Q: An arginine on one of the target's helices lies where the antibody's heavy and light chains meet. The target is a DUF2508 domain-containing protein from Cohnella, possibly a single domain of it, and the binder is an antibody Fv.

The target sequence: MRWRIKRKLTSVESLESQRLIEDVRRAEQEWSLAEWRFHHALGEDQVDYTIYCLEAAEKKLSMLLRQAKWHWSFKNTQGESRGVE

The starting Fv: VH: EVQLVESGGGLVQPGGSLRLSCAASGFISSVPRLNWVRQAPGKGLEWVSWIYVKEGFIYYADSVKGRFTISRDNAKNSLSLQMNSLRDEDTAVYYCARIITIGPYWVMDVWGQGTTVTVSS VL: DIQMTQSPSSVSASVGDRVTITCRASQGIKNYLAWYQQKPGKAPKFLIYAASTLASGVPSRFSGSGSGTDFTLTISSLQPEDFATYYCLQDYGWLLTFGGGTKVEIK

This is the structural model for those sequences.
Amino acid sequence: MRWRIKRKLTSVESLESQRLIEDVRRAEQEWSLAEWRFHHALGEDQVDYTIYCLEAAEKKLSMLLRQAKWHWSFKNTQGESRGVE
Amino acid sequence: EVQLVESGGGLVQPGGSLRLSCAASGFISSVPRLNWVRQAPGKGLEWVSWIYVKEGFIYYADSVKGRFTISRDNAKNSLSLQMNSLRDEDTAVYYCARIITIGPYWVMDVWGQGTTVTVSS
Amino acid sequence: DIQMTQSPSSVSASVGDRVTITCRASQGIKNYLAWYQQKPGKAPKFLIYAASTLASGVPSRFSGSGSGTDFTLTISSLQPEDFATYYCLQDYGWLLTFGGGTKVEIK
């Protein structure tokens, strides 16, 4: 039971690690675009909308970065694939 | 217009320390990612380290891990590389470069002129 | 962990020649491959990302192709200003890895 769960999590972790990298990169571009739109907003309604969009983009990126940082720290502290050598 | 200027290079003995700096100007971004790339004399390019300003997410090449520390001062818009326990193989021109993101891809679109580090007895 | 093997290490060609440079990854990297040009005494310059997408202002004589593990940079008609060393870079993972470089010399 424990062996199969650990092995499955490691396999899923590898696929999710690459997806997470890509998701972080897309979220970074989304934040840059939201920032641009806010600075170029015209009128009170656009300013209101673009502020919320910018804040949402920031939170998404922060969430993904924390997930990436946790994955990196977990692998390093476990020492599995790197420390075996 | 974005400009990066490296400084802090010099001659140092093996086992010594140096601190490199990279001053960034001419860009406004909430999420700039800066990194160090080095090139030994007559050799190819080697990536050293990047830092993601948001959340303090940092990654190092294995060749420098545990000896080098990358850091960012957002107030000064500058990047630093603290290099400890220097070895002969750390002799190189050290470049600072900005990473931008296009979709899921990373691109180093702006580079500094480089600063030379020589580790020699 | 992803190693990039670039070949040839150097090539000597005449103006107008077609030059092909190859880069091989130690594992599949999809199209997460970029090309950089470096002239002597200068910092590298970005040419291509996503294996085949040219950076703004890069002459159309440059093209990139490939996916997975095998990639090529082609200069269709070599010009005197193309004398440089060319590097591939993988950006598939968090760890970035350059190829060893290919020095292109114009006779």

What surrounds that arginine?

A: It is Arg25, and CDR-H3 and CDR-L3 both reach it, with Glu22 and Glu28 a helical turn to either side. All structures and outcomes here are computed predictions, with no binding measurements behind them. Binder residues carry H: or L: for the heavy or light chain, target residues have no prefix, and numbering runs sequentially along each chain.

Q: What does L:Trp94→Gly do?

A: This CDR-L3 tryptophan rests against Ile21 and Val24. With glycine, computed binding goes down, and the Fv has no reliable placement on the target. The indole probably covers a hydrophobic patch that glycine leaves bare.

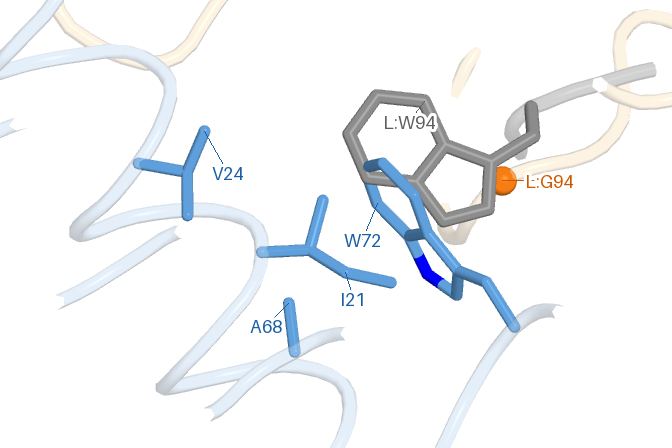
L:Trp94→Gly near Ile21, Val24, Ala68 and Trp72, with the old residue in gray, the new in orange and the target's in blue. These views use one predicted model apiece and draw its polar contacts as dashes; the discussion ignores those that don't recur across predictions.

Q: And H:Arg33→Lys?

A: The arginine, in CDR-H1, forms a salt bridge with Glu28. The variant scores about level with the start, which remains the current lead. Lysine keeps the bridge, and H:Phe57 adds a contact with Leu65, so either positive side chain seems to serve.

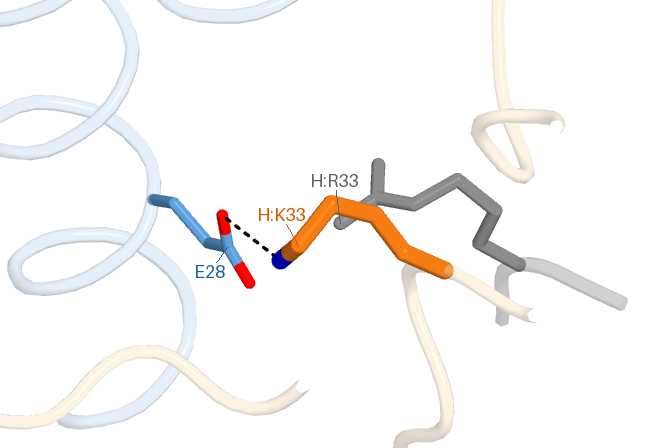
H:Arg33→Lys beside Glu28.

Q: How does L:Asp91→Arg fare?

A: This CDR-L3 aspartate holds Arg25 through a salt bridge and a backbone hydrogen bond. Predicted binding is far weaker after the mutation, and no dependable pose emerges. Reversing the charge probably turns attraction into repulsion, and the longer side chain may also crowd the site.

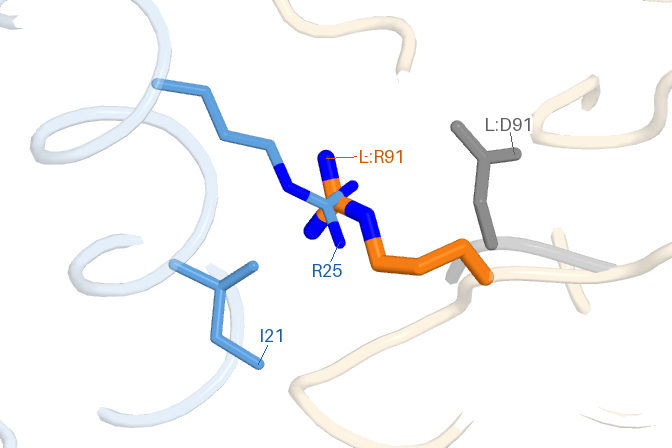
L:Asp91→Arg laid onto the earlier pose, with Ile21 and Arg25.

Q: What about L:Lys30→Ala together with L:Tyr32→Phe?

A: Both CDR-L1 residues engage Glu22, the lysine by a salt bridge and the tyrosine by packing and a hydrogen bond. The pair scores far below the current lead, leaving the pose uncertain. Removing both the charge and the hydroxyl likely deprives Glu22 of its partners, though the loss cannot be divided between the mutations.

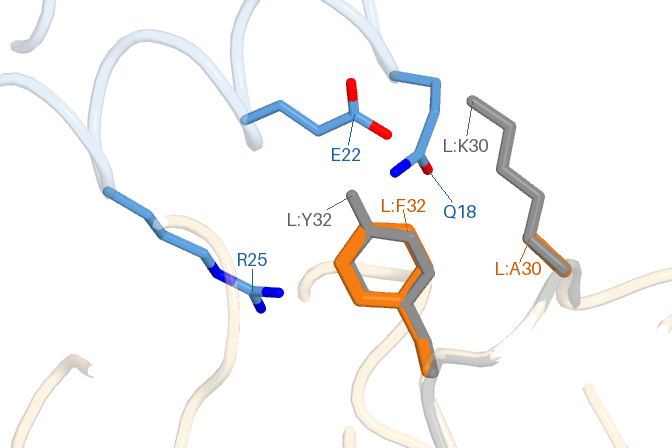
L:Lys30→Ala and L:Tyr32→Phe laid onto the earlier pose, near Gln18, Glu22 and Arg25.

Q: What happens with H:Gly103→Lys plus L:Trp94→Asp?

A: The CDR-H3 glycine makes a backbone hydrogen bond to Gln29, while the tryptophan covers Ile21 and Val24. This variant is expected to be a much weaker binder, and it finds no convincing position. Aspartate is a poor match for a hydrophobic patch, and lysine may strain the loop, but neither effect is isolated here.

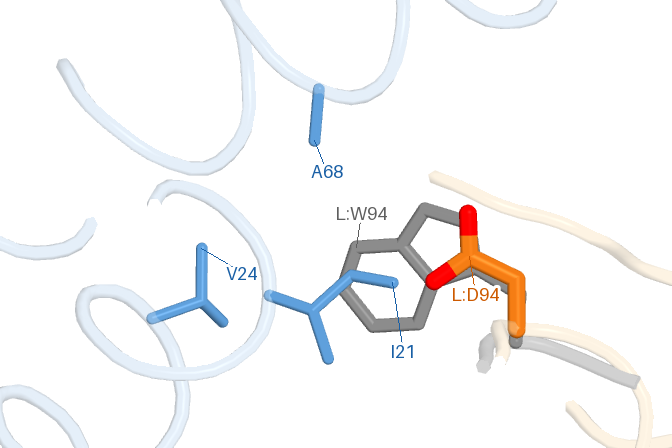
L:Trp94→Asp laid onto the earlier pose, with Ile21, Val24 and Ala68.

Q: And H:Thr101→Glu?

A: This CDR-H3 threonine lies against Arg25 and hydrogen-bonds to Glu28. Computed binding goes down sharply, with no trustworthy pose to inspect. A plausible cause is repulsion between the new carboxylate and Glu28, which the nearby arginine does not offset.

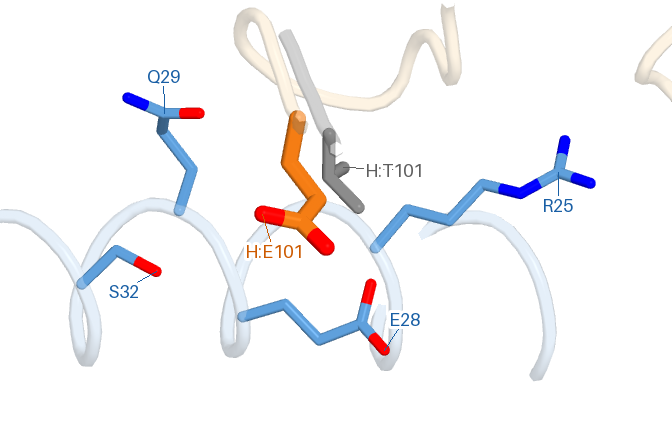
H:Thr101→Glu among Arg25, Glu28, Gln29 and Ser32.

Q: What comes of H:Val31→Ile?

A: The valine, in CDR-H1, touches Glu28 and Trp31. Predicted binding is essentially unchanged. Isoleucine keeps only the Trp31 contact, while H:Trp106 gains a hydrogen bond to Glu28. The extra carbon appears to fit without adding much.

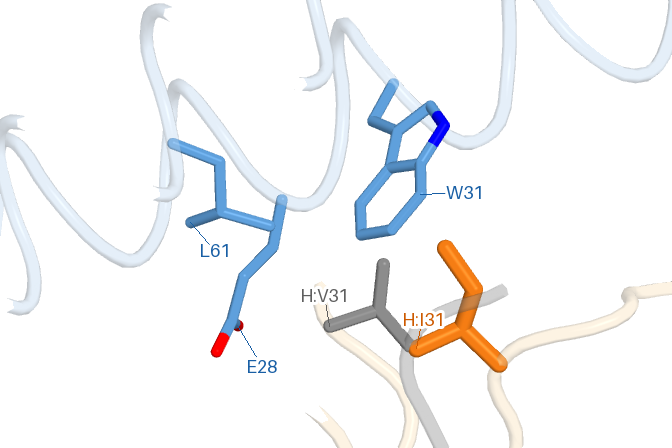
H:Val31→Ile with Glu28, Trp31 and Leu61.

Q: And next door, H:Ser30→Met?

A: Serine sits against Trp31 and hydrogen-bonds to Glu35. The trial scores about even, so the start is still the current lead. Methionine makes a backbone hydrogen bond to Glu35, suggesting that the serine hydroxyl is dispensable.

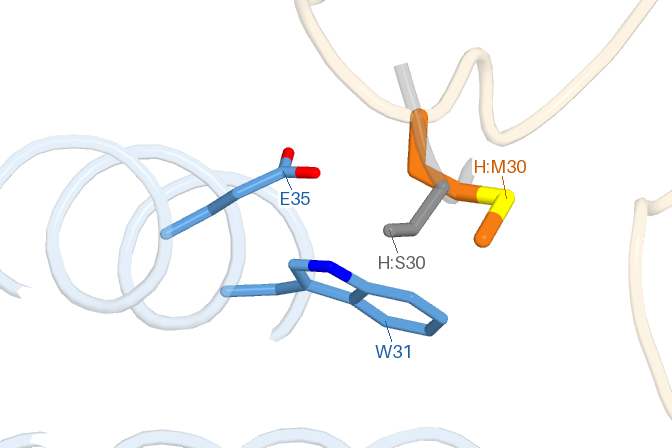
H:Ser30→Met beside Trp31 and Glu35.

Q: What does H:Pro104→Gly do?

A: The CDR-H3 proline contacts Glu22 and makes a backbone hydrogen bond to Arg25. Computed binding goes up by a wide margin, and this variant becomes the current lead.

The pose shifts, and glycine forms a backbone hydrogen bond with Gln29. H:Trp106 now touches Ile21 and hydrogen-bonds to Glu28, while L:Tyr32 settles against Arg25. In exchange, H:Arg33 loses its bridge to Glu28, H:Tyr52 leaves Leu61, and H:Thr101 leaves Arg25. Proline restricts the backbone, so glycine may free the loop to seat the nearby aromatic rings better.

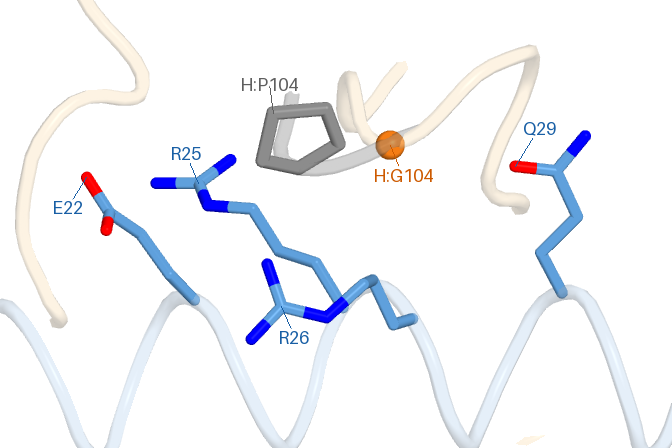
H:Pro104→Gly with Glu22, Arg25, Arg26 and Gln29.

Q: On that background, how does H:Tyr52→Pro fare?

A: The CDR-H2 tyrosine hydrogen-bonds to Glu28 and presses against both it and Leu65. Proline underperforms heavily in silico. It makes no lasting contact with the target, and the Fv adopts a different pose. Loss of the ring and hydroxyl probably matters, and proline may distort the loop as well.

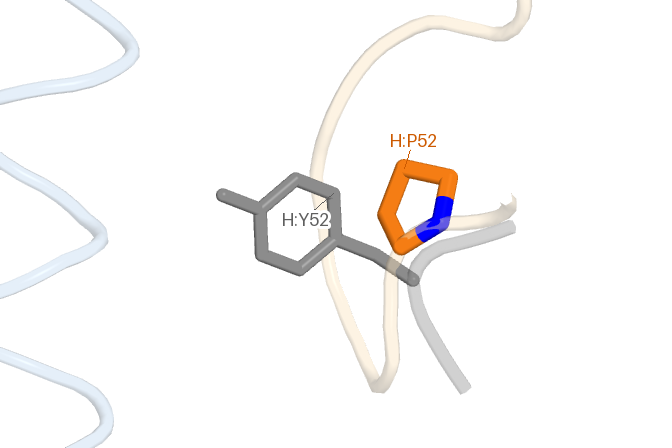
H:Tyr52→Pro, with the previous binder laid onto the new pose and no target residue close enough to draw.

Q: What about H:Lys54→Leu?

A: This CDR-H2 lysine only grazes Glu58. Computed binding stays about where it is, and the mutation is not kept. Leucine reaches Trp31 and Leu61, but these added contacts bring no evident gain.

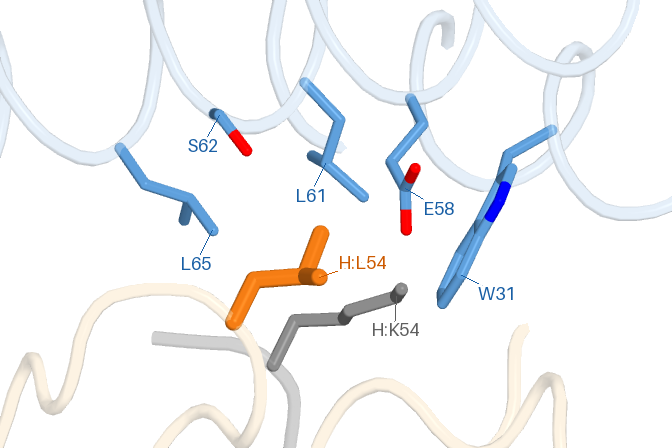
H:Lys54→Leu among Trp31, Glu58, Leu61, Ser62 and Leu65.

Q: And H:Ser30→Arg?

A: In the current lead, serine touches Trp31 and hydrogen-bonds to Glu35 through both backbone and side chain. Arginine scores roughly the same. It lies against Glu35 without forming a salt bridge. Together with the methionine trial, this suggests a tolerant position.

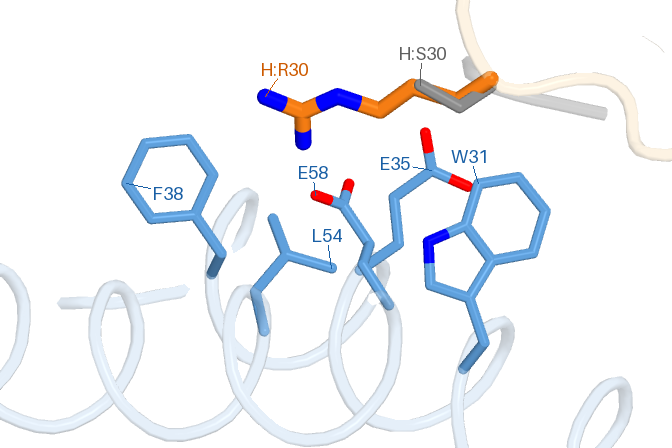
H:Ser30→Arg near Trp31, Glu35, Phe38 and Glu58.

Q: What is the effect of H:Phe57→His?

A: The CDR-H2 phenylalanine lies across Ala68 and Lys69. With histidine, predicted binding is much weaker. The new ring touches Leu65 and Lys69 but misses Ala68. Backbone hydrogen bonds between H:Glu55 and Lys69 and between H:Gly104 and Gln29 disappear, although H:Arg33 regains its bridge to Glu28 and L:Tyr92 gains a hydrogen bond to Gln18. A smaller, more polar ring probably suits Ala68 and the hydrocarbon stem of Lys69 less well.

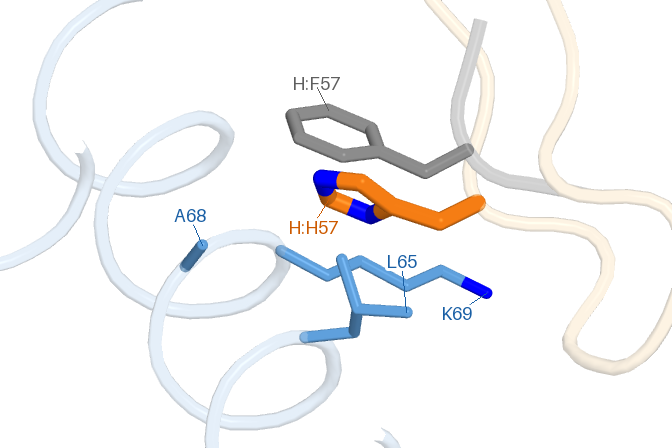
H:Phe57→His against Leu65, Ala68 and Lys69.

Q: How about H:Thr101→Val?

A: In the current lead, the threonine rests against Glu28 and Gln29. The mutation makes little difference to computed binding and is not carried forward. Valine keeps both contacts with nearly the same shape. Set beside the glutamate trial, this implies that being compact and uncharged matters more here than having a hydroxyl.

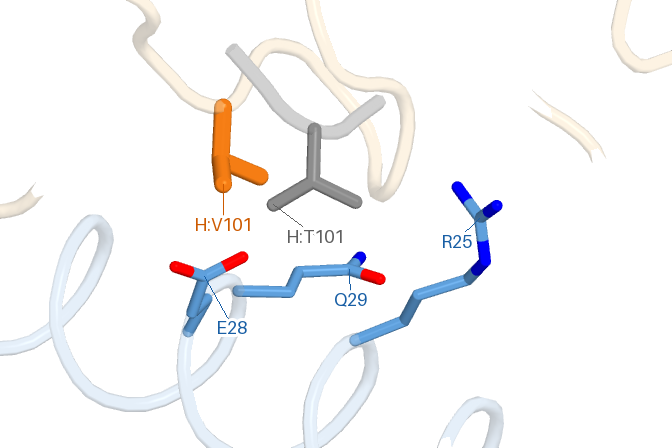
H:Thr101→Val with Arg25, Glu28 and Gln29.

Q: What follows from H:Pro32→Leu?

A: This CDR-H1 proline touches Glu28 and Trp31. The variant outperforms the current lead in silico and takes its place. Leucine meets the same residues in a shifted pose, while H:Tyr52 stops packing against Glu28 and H:Gly104 loses its bond to Gln29. The contacts do not explain the gain, though a less constrained backbone may contribute.

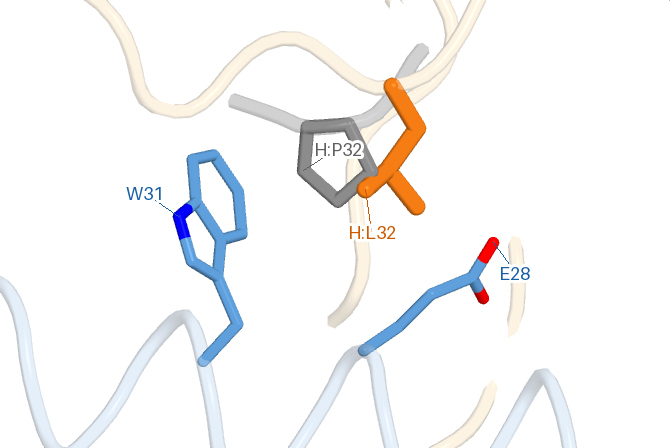
H:Pro32→Leu beside Glu28 and Trp31.

Q: And H:Phe57→Ile?

A: The phenylalanine now touches Trp72 as well as Ala68 and Lys69. Isoleucine scores far below it. The pose shifts, leaving the new side chain on Leu65 and Lys69, and H:Glu55 loses its packing against Arg66 and its backbone bond with Lys69. Salt bridges form from H:Arg33 to Glu28 and from H:Lys54 to Glu58, and H:Tyr52 rests against Glu28 again, without making up the loss. Since histidine also falls short, the site seems to need a side chain that is both aromatic and nonpolar.

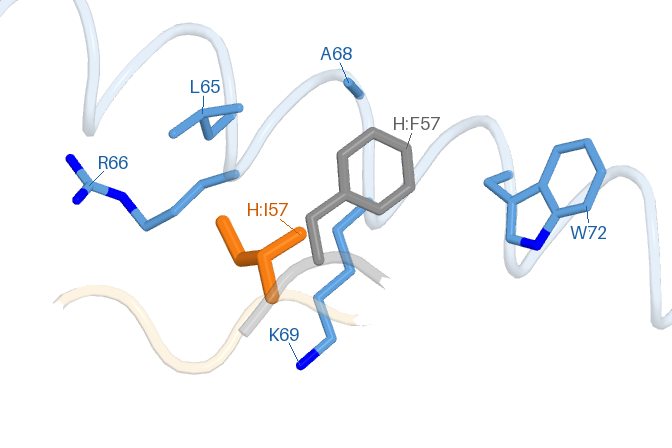
H:Phe57→Ile among Leu65, Arg66, Ala68, Lys69 and Trp72.

Q: What does H:Glu55→Tyr do?

A: This CDR-H2 glutamate lies along Ser62, Leu65 and Arg66, with a hydrogen bond to Ser62, a salt bridge to Arg66 and a backbone hydrogen bond with Lys69. The variant is expected to be a weaker binder. In a shifted pose, tyrosine contacts Leu61, Ser62 and Leu65 and hydrogen-bonds to the backbone of Glu58. H:Phe57 loses Trp72, while H:Tyr52 regains packing against Glu28 and H:Gly104 makes a backbone bond to Arg25. The new contacts apparently cannot replace the glutamate's polar network.

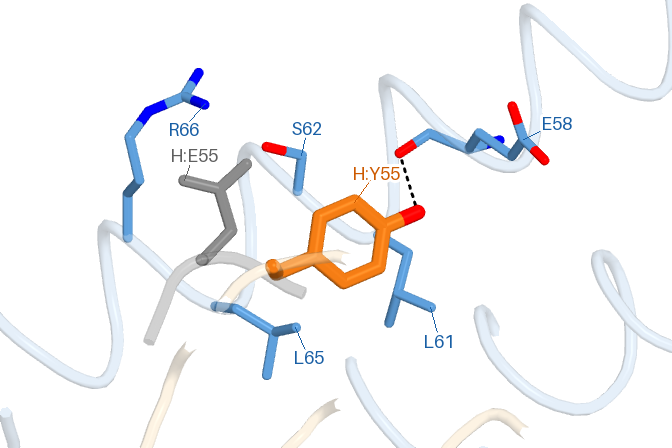
H:Glu55→Tyr with Glu58, Leu61, Ser62, Leu65 and Arg66.

Q: What about H:Lys54→Leu combined with H:Ile99→Ala?

A: Here the lysine touches Leu61, and the CDR-H3 isoleucine has no persistent target contact. Predicted binding is stronger, and both mutations enter the current lead.

The pose shifts, with H:Leu54 nestling among Glu58, Leu61, Ser62 and Leu65. H:Ser30 gains a hydrogen bond to Glu58, and H:Val31 meets Trp31 and Leu61. Meanwhile H:Leu32 leaves Glu28 and Trp31, and H:Thr101 leaves Glu28. The smaller alanine may let the loops settle so that leucine fits better. However, H:Lys54→Leu alone is neutral on an earlier background and the alanine is never tried alone, so the credit belongs to the pair.

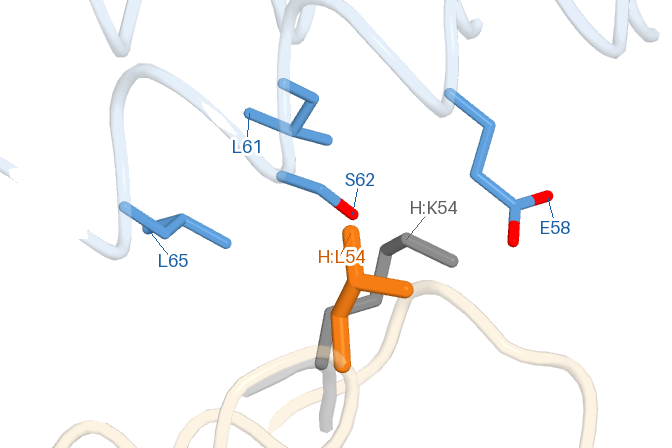
H:Lys54→Leu with Glu58, Leu61, Ser62 and Leu65.

Q: Which design ranks highest overall?

A: The one carrying H:Pro32→Leu, H:Lys54→Leu, H:Ile99→Ala and H:Pro104→Gly, with the light chain unchanged. It scores far above the start, and its interface is predicted with confidence.

Its sequence: VH: EVQLVESGGGLVQPGGSLRLSCAASGFISSVLRLNWVRQAPGKGLEWVSWIYVLEGFIYYADSVKGRFTISRDNAKNSLSLQMNSLRDEDTAVYYCARAITIGGYWVMDVWGQGTTVTVSS VL: DIQMTQSPSSVSASVGDRVTITCRASQGIKNYLAWYQQKPGKAPKFLIYAASTLASGVPSRFSGSGSGTDFTLTISSLQPEDFATYYCLQDYGWLLTFGGGTKVEIK

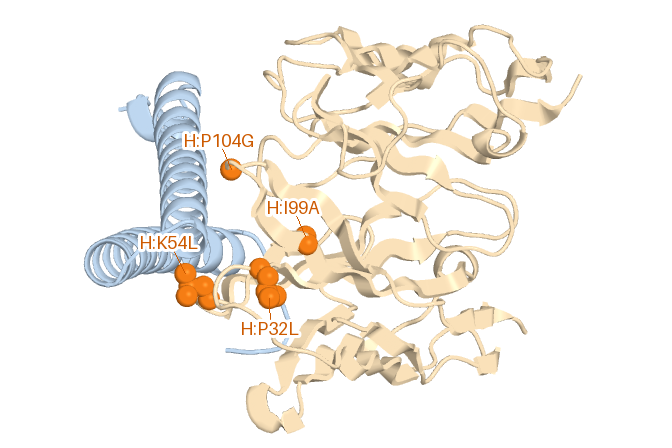
The whole final complex, with the target in pale blue, the binder in pale orange and side chains that differ from the start as orange spheres.

Q: What does this target want from a binder?

A: Around Arg25, the predictions favor matched charges bordered by aromatic rings. Acidic L:Asp91 pairs with the arginine, L:Tyr32 lies against it, and basic L:Lys30 meets Glu22. The large hydrophobic L:Trp94 covers Ile21, Val24 and Trp72, while H:Tyr52 and H:Trp106 offer hydrogen bonds to Glu28.

Along the helical stretch from Glu58 to Trp72, they favor H:Glu55 for Ser62 and Arg66, and the nonpolar ring of H:Phe57 over Ala68, Lys69 and Trp72. H:Leu54 is favored in company with H:Ala99. Within the loops, H:Gly104 and H:Leu32 are preferred to proline, a compact neutral side chain suits H:101, and H:30 accepts varied chemistry.

The predictions argue against putting a positive charge at L:91 or a negative one at H:101, stripping both polar groups that face Glu22, exchanging the acid at H:55 for tyrosine, or giving up the aromatic residues L:Trp94, H:Tyr52 and H:Phe57.